# Swaps in a minibinder against arsenate reductase

The starting design is an 87-residue helical minibinder that sits against arsenate reductase from Pseudomonadota, using helix 1, the start of helix 3 and the acidic loop leading into it.

Target: MLPTLNGIKTCDTCRKAAKALEAAGRAHRVRDLRDDALKAEEAGAWLDQIGADRLVNRRSTTWRNLGEADRAVVEAAIAGTGDRAALAALLAREPTLIKRPVFTDEDGRVVALGFDPPAKAALGI

Starting design: GPSYYERYYDDFFDFIRRMRRARRRGRRGVSREEERIYRRLMRLMGGYDEDEDDYDFQAIVELMSRRGQRRFLRELRRLARLMRRLQ

Here is the predicted structure of the unmutated complex.
């Protein structure tokens, strides 16, 4: 399985993950979500697999500076009362809200989130 | 992203991680110079609480005024010089 590291090239965890995969000789692709934008449909698929609570990074700089309307979209989705399509569009537009890296397989399914020991195990490293 | 910051990413991230670890453990194994640099960085970043998940360097810089960005770059250069002296 050839994983894609979906991330932000200026983010600490994404840089650590890429270096660790290289050091382990683990074949992978790298996608920068600022350069190679996430489509709303793709964000929606990630939301379906992971859920808003896990997928949205509410400890991020982007979250702290998010406008009230967009913050409400996230909070409603986490509470189960929100508009999934609105959150998917927001994540496509503001990829730095996404918990990262997101590792996907060749079919685009999420196989790991972040780079903690469970994520490393899922990647065979 | 801005390529002229890229040379400082590793020093910045290594430093922040070490300082976070020291604070979490209550350790005092950092120099006065390191403490001073850390305080200045935290002030420039708006007192940003550390997020275990990720620091996004570009997001941090983009929220700063131009004056703040110049000060931030000066602190990154100080950090880089410090890291070279320690090596």
């Amino acid at each position: 399985m050839l994983p894609t590291l979906n991330g932000i090239k200026t983010c600490d965890t994404c840089r650590k993950a890429a270096k660790a995969l290289e050091a382990a000789g683990r074949a992978h692709r790298v996608r920068d979500l600022r350069d190679d934008a996430l489509k709303a449909e793709e964000a929606g698929a990630w939301l379906d697999q992971i859920g808003a609570d896990r997928l949205v990074n509410r400890r991020s700089t982007t979250w702290r500076n998010l406008g009230e309307a967009d913050r409400a979209v996230v909070e409603a989705a986490i509470a189960g009362t929100g508009d999934r399509a609105a959150l998917a569009a927001l994540l496509a537009r503001e990829p730095t809200l996404i918990k990262r890296p997101v590792f996907t397989d060749e079919d685009g399914r999420v196989v790991a989130l972040g780079f903690d020991p469970p994520a490393k195990a899922a990647l065979g490293i | 992203g801005p390529s002229y910051y890229e040379r400082y990413y590793d020093d910045f991230f290594d430093f922040i991680r070490r300082m976070r670890r020291a604070r979490r453990r209550g350790r005092r194994g950092v120099s006065r110079e390191e403490e001073r640099i850390y305080r200045r960085l935290m002030r420039l970043m708006g007192g940003y609480d550390e997020d275990e998940d990720d620091y996004d360097f570009q997001a941090i810089v983009e929220l700063m005024s131009r004056r703040g960005q110049r000060r931030f770059l000066r602190e990154l250069r100080r950090l880089a010089r410090l890291m070279r002296r320690l090596q």

On binder helix 1, Y9 and F13 lie against the target, while D10 pairs with target R15 and K19, and R17 with target D12. Binder Y55 and F57 form backbone hydrogen bonds with target D12 and T10, respectively. Between them, D56 engages target T10 and R34. All structures and binding effects here are computed, not measured.

## Step 1: Y9Q/Y48A/F57S/A59Y

The Y9Q/Y48A/F57S/A59Y variant is predicted to lose much of its affinity. It removes three aromatic rings, including those at 9 and 57 beside target T10, and adds one near target R34, T61 and T62. No reliable bound arrangement emerges, and no single swap can be blamed. The start remains the working design.

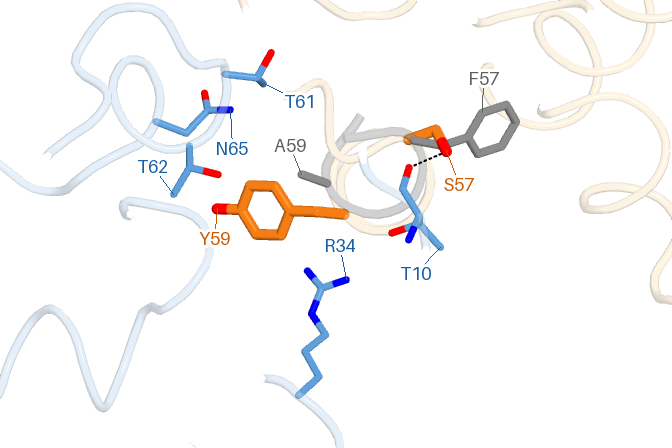
A59Y and F57S near target T10, R34, T61 and T62, with old side chains gray, new ones orange and target residues blue. Dashes in these pictures mark polar contacts in a single prediction; some don't hold up in repeat predictions, and the text doesn't count them.

## Step 2: D54L

Grafting D54L onto the working design greatly loosens its predicted grip. Binder D54 rests against target C11 and R100, whereas the leucine variant cannot be placed with confidence. This site probably needs a polar side chain, and the swap is dropped.

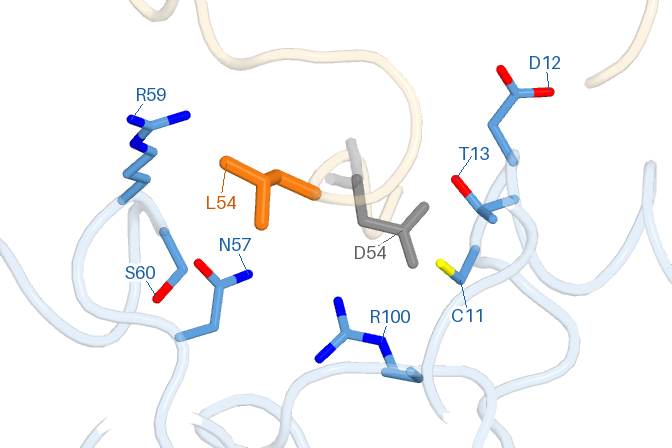
D54L among target C11, D12, T13 and R100.

## Step 3: Y55L

The Y55L variant, modelled with the target, appears to be a much stronger binder. Both residues make the same backbone hydrogen bond with target D12, and the backbone of binder G46 gains one to target R64. Leucine may let the loop settle better, though its own contacts do not explain the gain. Y55L joins the working design.

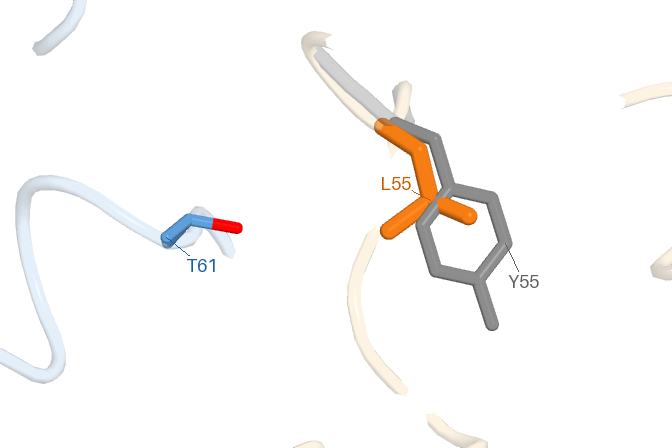
Y55L with target T61.

## Step 4: F13N

Against the working design, F13N is computed to bind worse. Binder F13 covers target C11, D12 and R15, while asparagine reaches only D12. Binder D54 also loses contacts with target C11, D12 and T13. The broad ring may support the neighbouring loop as well as cover the target, and F13 stays.

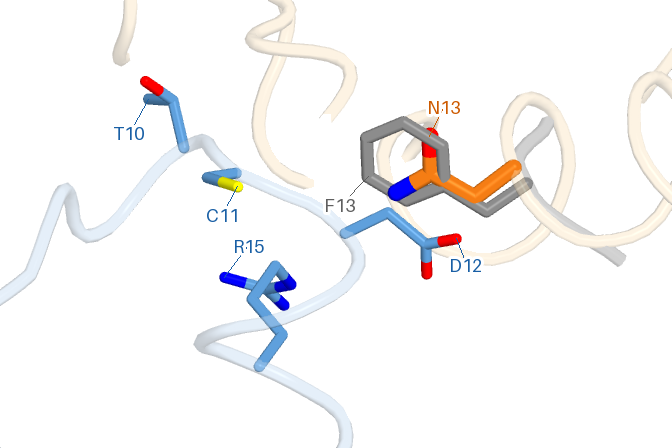
F13N beside target C11, D12 and R15.

## Step 5: Y48V/E52D/D54N/A59E

Here is what Y48V/E52D/D54N/A59E does: it raises predicted affinity. Binder E59 adds a hydrogen bond to target T62 that alanine's side chain cannot make. Binder N54 gives up the salt bridge to target R100 and bonds to target D12 and T13, but bonds to the R100 backbone.

The shorter acid at 52 trades target T61 and R64 for N57, binder D49 now pairs with target R59, and position 48 stays peripheral. All four swaps carry forward, their separate contributions unknown.

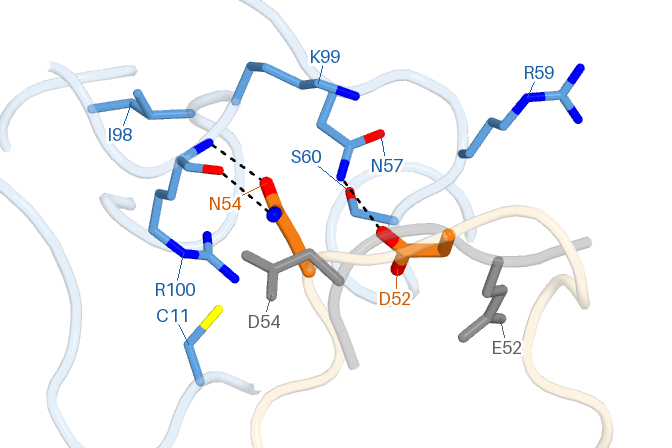
D54N and E52D near target C11, N57, R59 and R100.

## Step 6: Y9I/D51E

The Y9I/D51E variant is expected to gain affinity. Binder I9 keeps tyrosine's contact with target R15 but leaves T10, and E51 preserves the salt bridge to target R59. Binder E6 gains a salt bridge to target R15, perhaps given room by the smaller residue at 9, while F13 slips off target C11. Both swaps are kept, and neither can be credited alone.

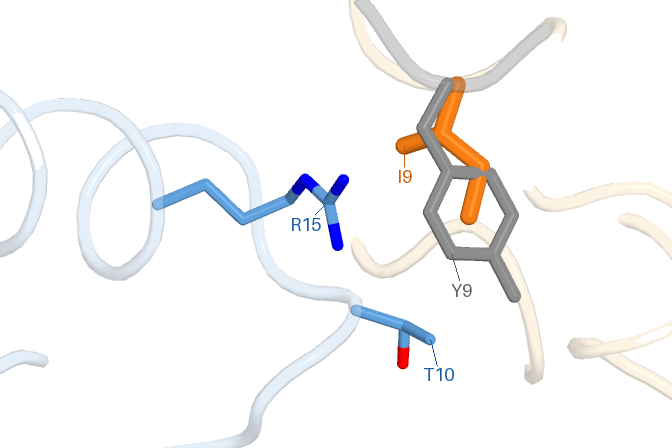
Y9I beside target T10 and R15.

## Step 7: E6I/R17M/V48N/D56E

Adding E6I/R17M/V48N/D56E sharply weakens the modelled grip. The hydrophobic replacements at 6 and 17 erase salt bridges to target R15 and D12. Binder E56 keeps aspartate's polar links but also presses against target I8, T10, C11 and T96, while N48 only grazes target R64. Lost charge pairing or crowding at 56 could be responsible, and the set is discarded.

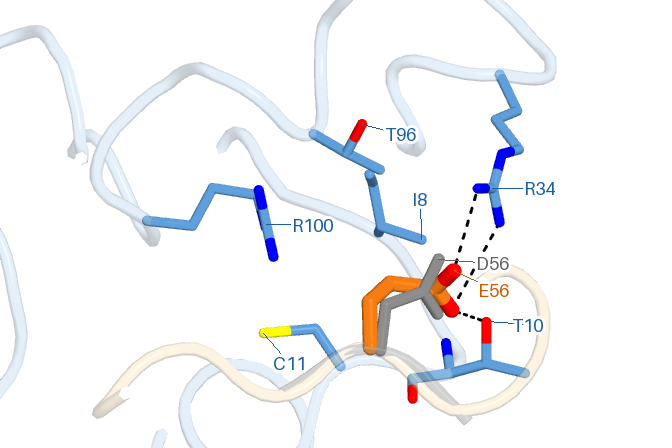
D56E among target I8, T10, C11, R34 and T96.

## Step 8: D10E/D52Y/D56E/E59Q

Modelled in the complex, D10E/D52Y/D56E/E59Q looks like a far weaker binder. Binder E10 holds target K19 but loses R15, and Y52 leaves target N57 and R59 for T61 and R64. Binder Q59 still bonds to target T62. The longer E56 again spreads onto target I8 and T96, which makes it a suspect, although it is not tested alone. None is kept.

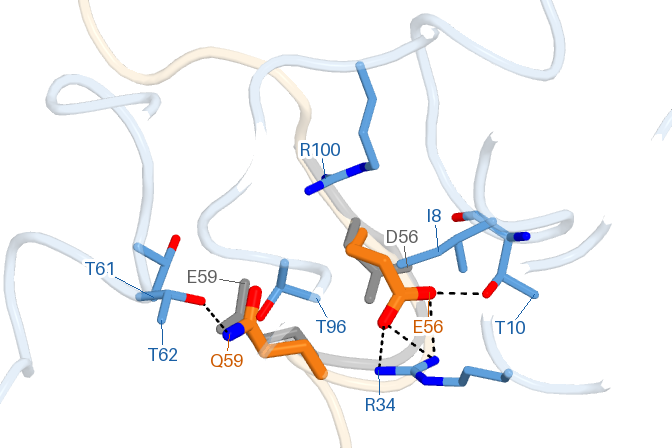
D56E and E59Q near target T10, R34, T62 and T96.

## Step 9: I37L

Compared with the working design, I37L is predicted to be about equivalent. This helix 2 position has no lasting contact with the target as either residue, which fits a neutral exchange of similar side chains. I37 stays.

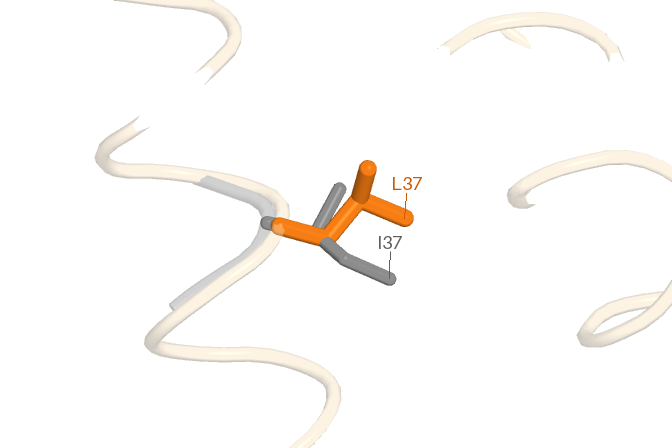
I37L, with no target residue near enough to draw.

## Step 10: P2V

P2V leaves computed affinity essentially unchanged. Proline makes no stable contact from the tip of helix 1, and valine merely brushes target T10, apparently too lightly to matter. The swap is not adopted.

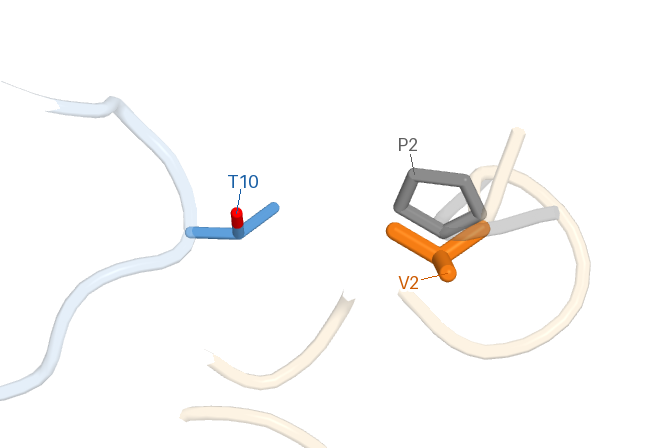
P2V near target T10.

## Step 11: I9M/R27G/L55P/L63R

The I9M/R27G/L55P/L63R variant is predicted to suffer a large loss of affinity. Binder position 9 shifts from target R15 to T10, and the bridge from binder E6 to R15 disappears. Binder P55 retains the backbone bond to target D12, R63 settles against target T61 and N65, and position 27 stays off the interface. Proline and glycine might disturb the binder's loops, but the cause is unresolved. The set is dropped.

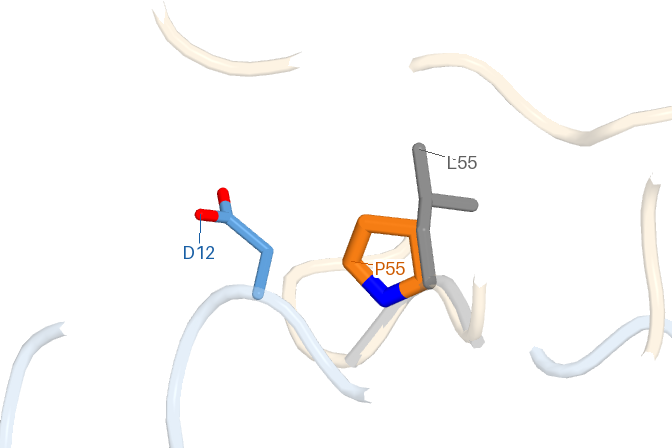
L55P beside target D12.

## Step 12: D49E

Grafting D49E onto the working design leaves its predicted grip about the same. The longer acid gives up target R59 and lies along target S60, T61 and R64. Nearby backbone bonds form, while binder D52 loses its bond to target N57. The gains and losses seem to cancel, and D49 stays.

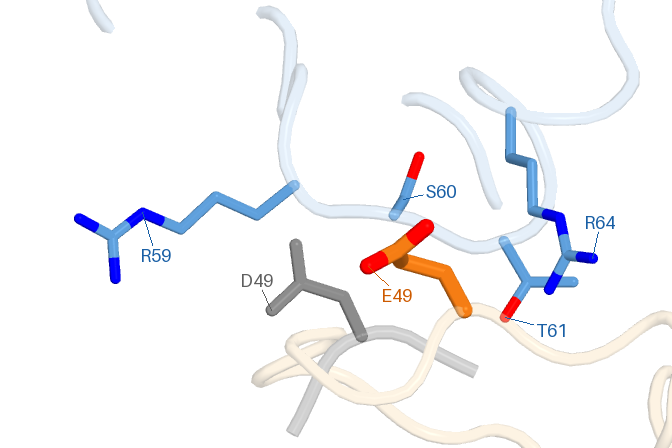
D49E near target R59, S60, T61 and R64.

## Step 13: D56N

The modelled D56N variant appears to be a weaker binder. Asparagine keeps the hydrogen bond to target T10 and touches C11, but loses the salt bridge to R34. Binder Q58 also loses contact with that arginine. Since the amide is nearly the size of the acid, charge probably makes the difference. D56 is retained.

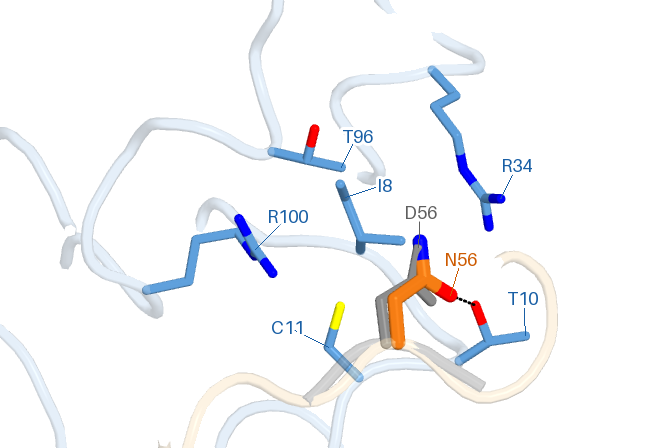
D56N among target T10, C11 and R34.

## Step 14: R17A/F57Q

Set against the working design, R17A/F57Q comes out worse in predicted binding. Alanine removes the salt bridge to target D12, along with an unfavourable approach to the positive target K16. Binder Q57 keeps the backbone bond to target T10, while E6 loses target R15. The missing bridges may explain the result, but so may the missing ring at 57. Neither swap is kept.

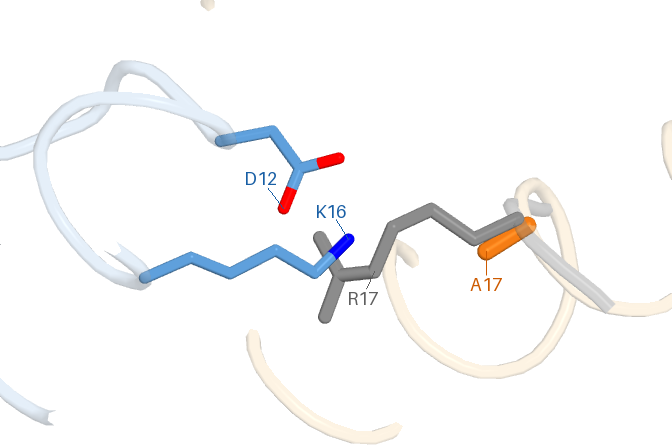
R17A beside target D12 and K16.

## Step 15: G47W

G47W has little effect on expected affinity. Tryptophan preserves glycine's backbone bond to target R64, lies against target T61 and R64, and hydrogen bonds to T61. There is evidently room for bulk, yet the extra contact brings no clear benefit. G47 stays.

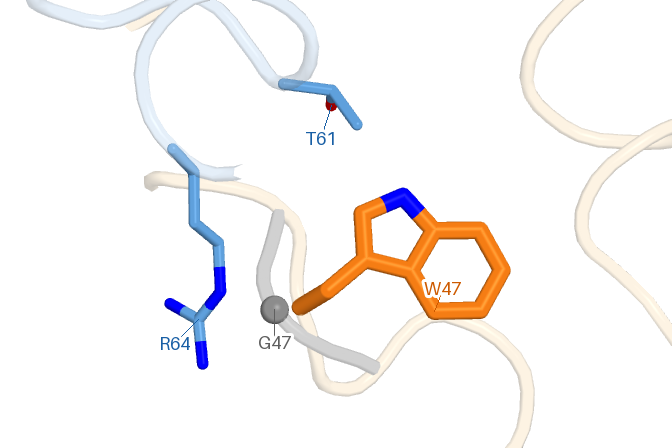
G47W beside target T61 and R64.

## Step 16: F15L/L55P

The F15L/L55P variant is predicted to lose affinity. Binder position 15 has no steady partner on the target either way, and P55 keeps the backbone bond to target D12. Binder N54 leaves target C11 and bonds to T13. Proline may constrain the loop, or F15L may alter the binder's own packing; the contacts do not decide. Both are dropped.

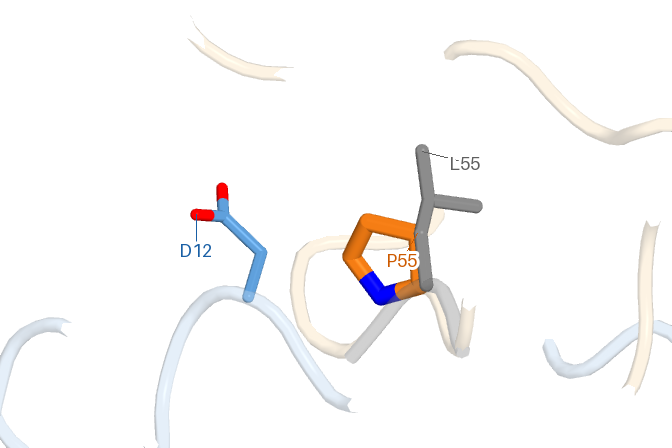
L55P next to target D12.

## Step 17: D52T

Placing D52T in the working design leaves the modelled grip much as it was. Threonine exchanges target N57 and R59 for S60, T61 and a hydrogen bond to R64. Binder D49 moves its salt bridge from target R59 to R64, suggesting that this stretch has comparable alternative seats. D52 stays.

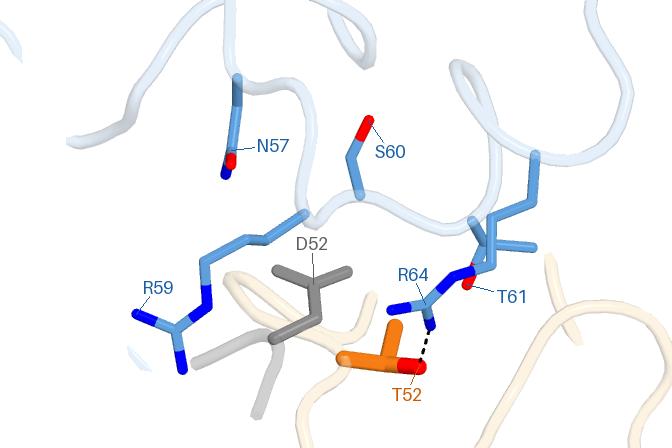
D52T among target N57, R59, S60, T61 and R64.

## Step 18: L55A/Q58Y

In the modelled complex, L55A/Q58Y seems a much weaker binder. Binder A55 keeps the backbone bond to target D12 but lacks leucine's bulk, and Y58 holds target T10 while losing R34. Binder N54 also leaves target C11. Either swap could unsettle this central segment, and neither is kept.

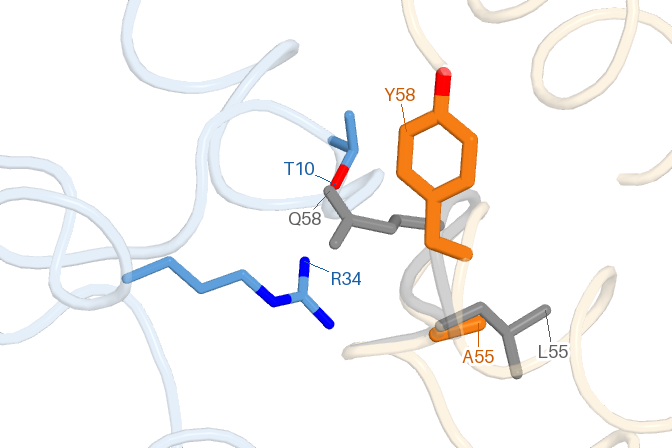
L55A and Q58Y with target T10 and R34.

## The resulting design

The best design is the one from step 6, carrying Y9I/Y48V/D51E/E52D/D54N/Y55L/A59E. It is predicted to bind far better than the start, with a confidently modelled interface.

Final design: GPSYYERYIDDFFDFIRRMRRARRRGRRGVSREEERIYRRLMRLMGGVDEEDDNLDFQEIVELMSRRGQRRFLRELRRLARLMRRLQ

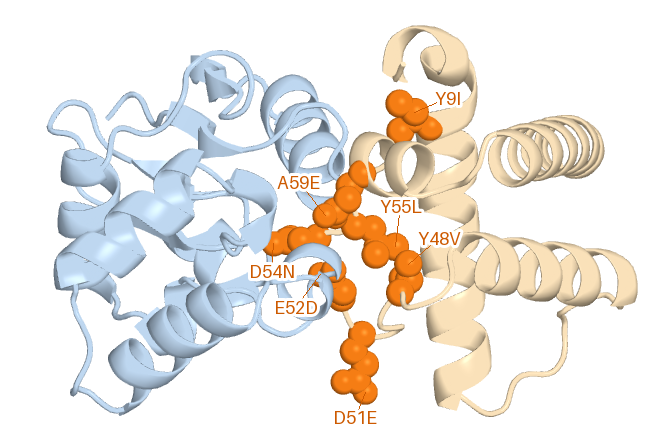
The whole final complex, with the target pale blue, the binder pale orange and side chains that differ from the start as orange spheres.

## What this target wants

The predictions favour a binder segment at 54–58 that fits against target T10, C11, D12, R34 and R100, partly through backbone hydrogen bonds. They prefer a small polar residue over leucine at 54, leucine over tyrosine at 55, and aspartate over asparagine at 56.

On helix 1, they favour phenylalanine at 13. The best model also has acids at 6 and 10 and isoleucine at 9 facing target R15, arginine at 17 facing target D12, and, on helix 3, glutamate at 59 bonding to target T62. Support for these comes only from combined swaps. Binder positions 47, 49 and 52 tolerate change within an acidic loop facing target R59 and R64.

The predictions argue against removing the charge at 56 and, less directly, the helix 1 salt bridges. Proline or alanine at 55, glutamate at 56 and tyrosine at 58 appear only in combinations predicted to bind worse, so they call for caution.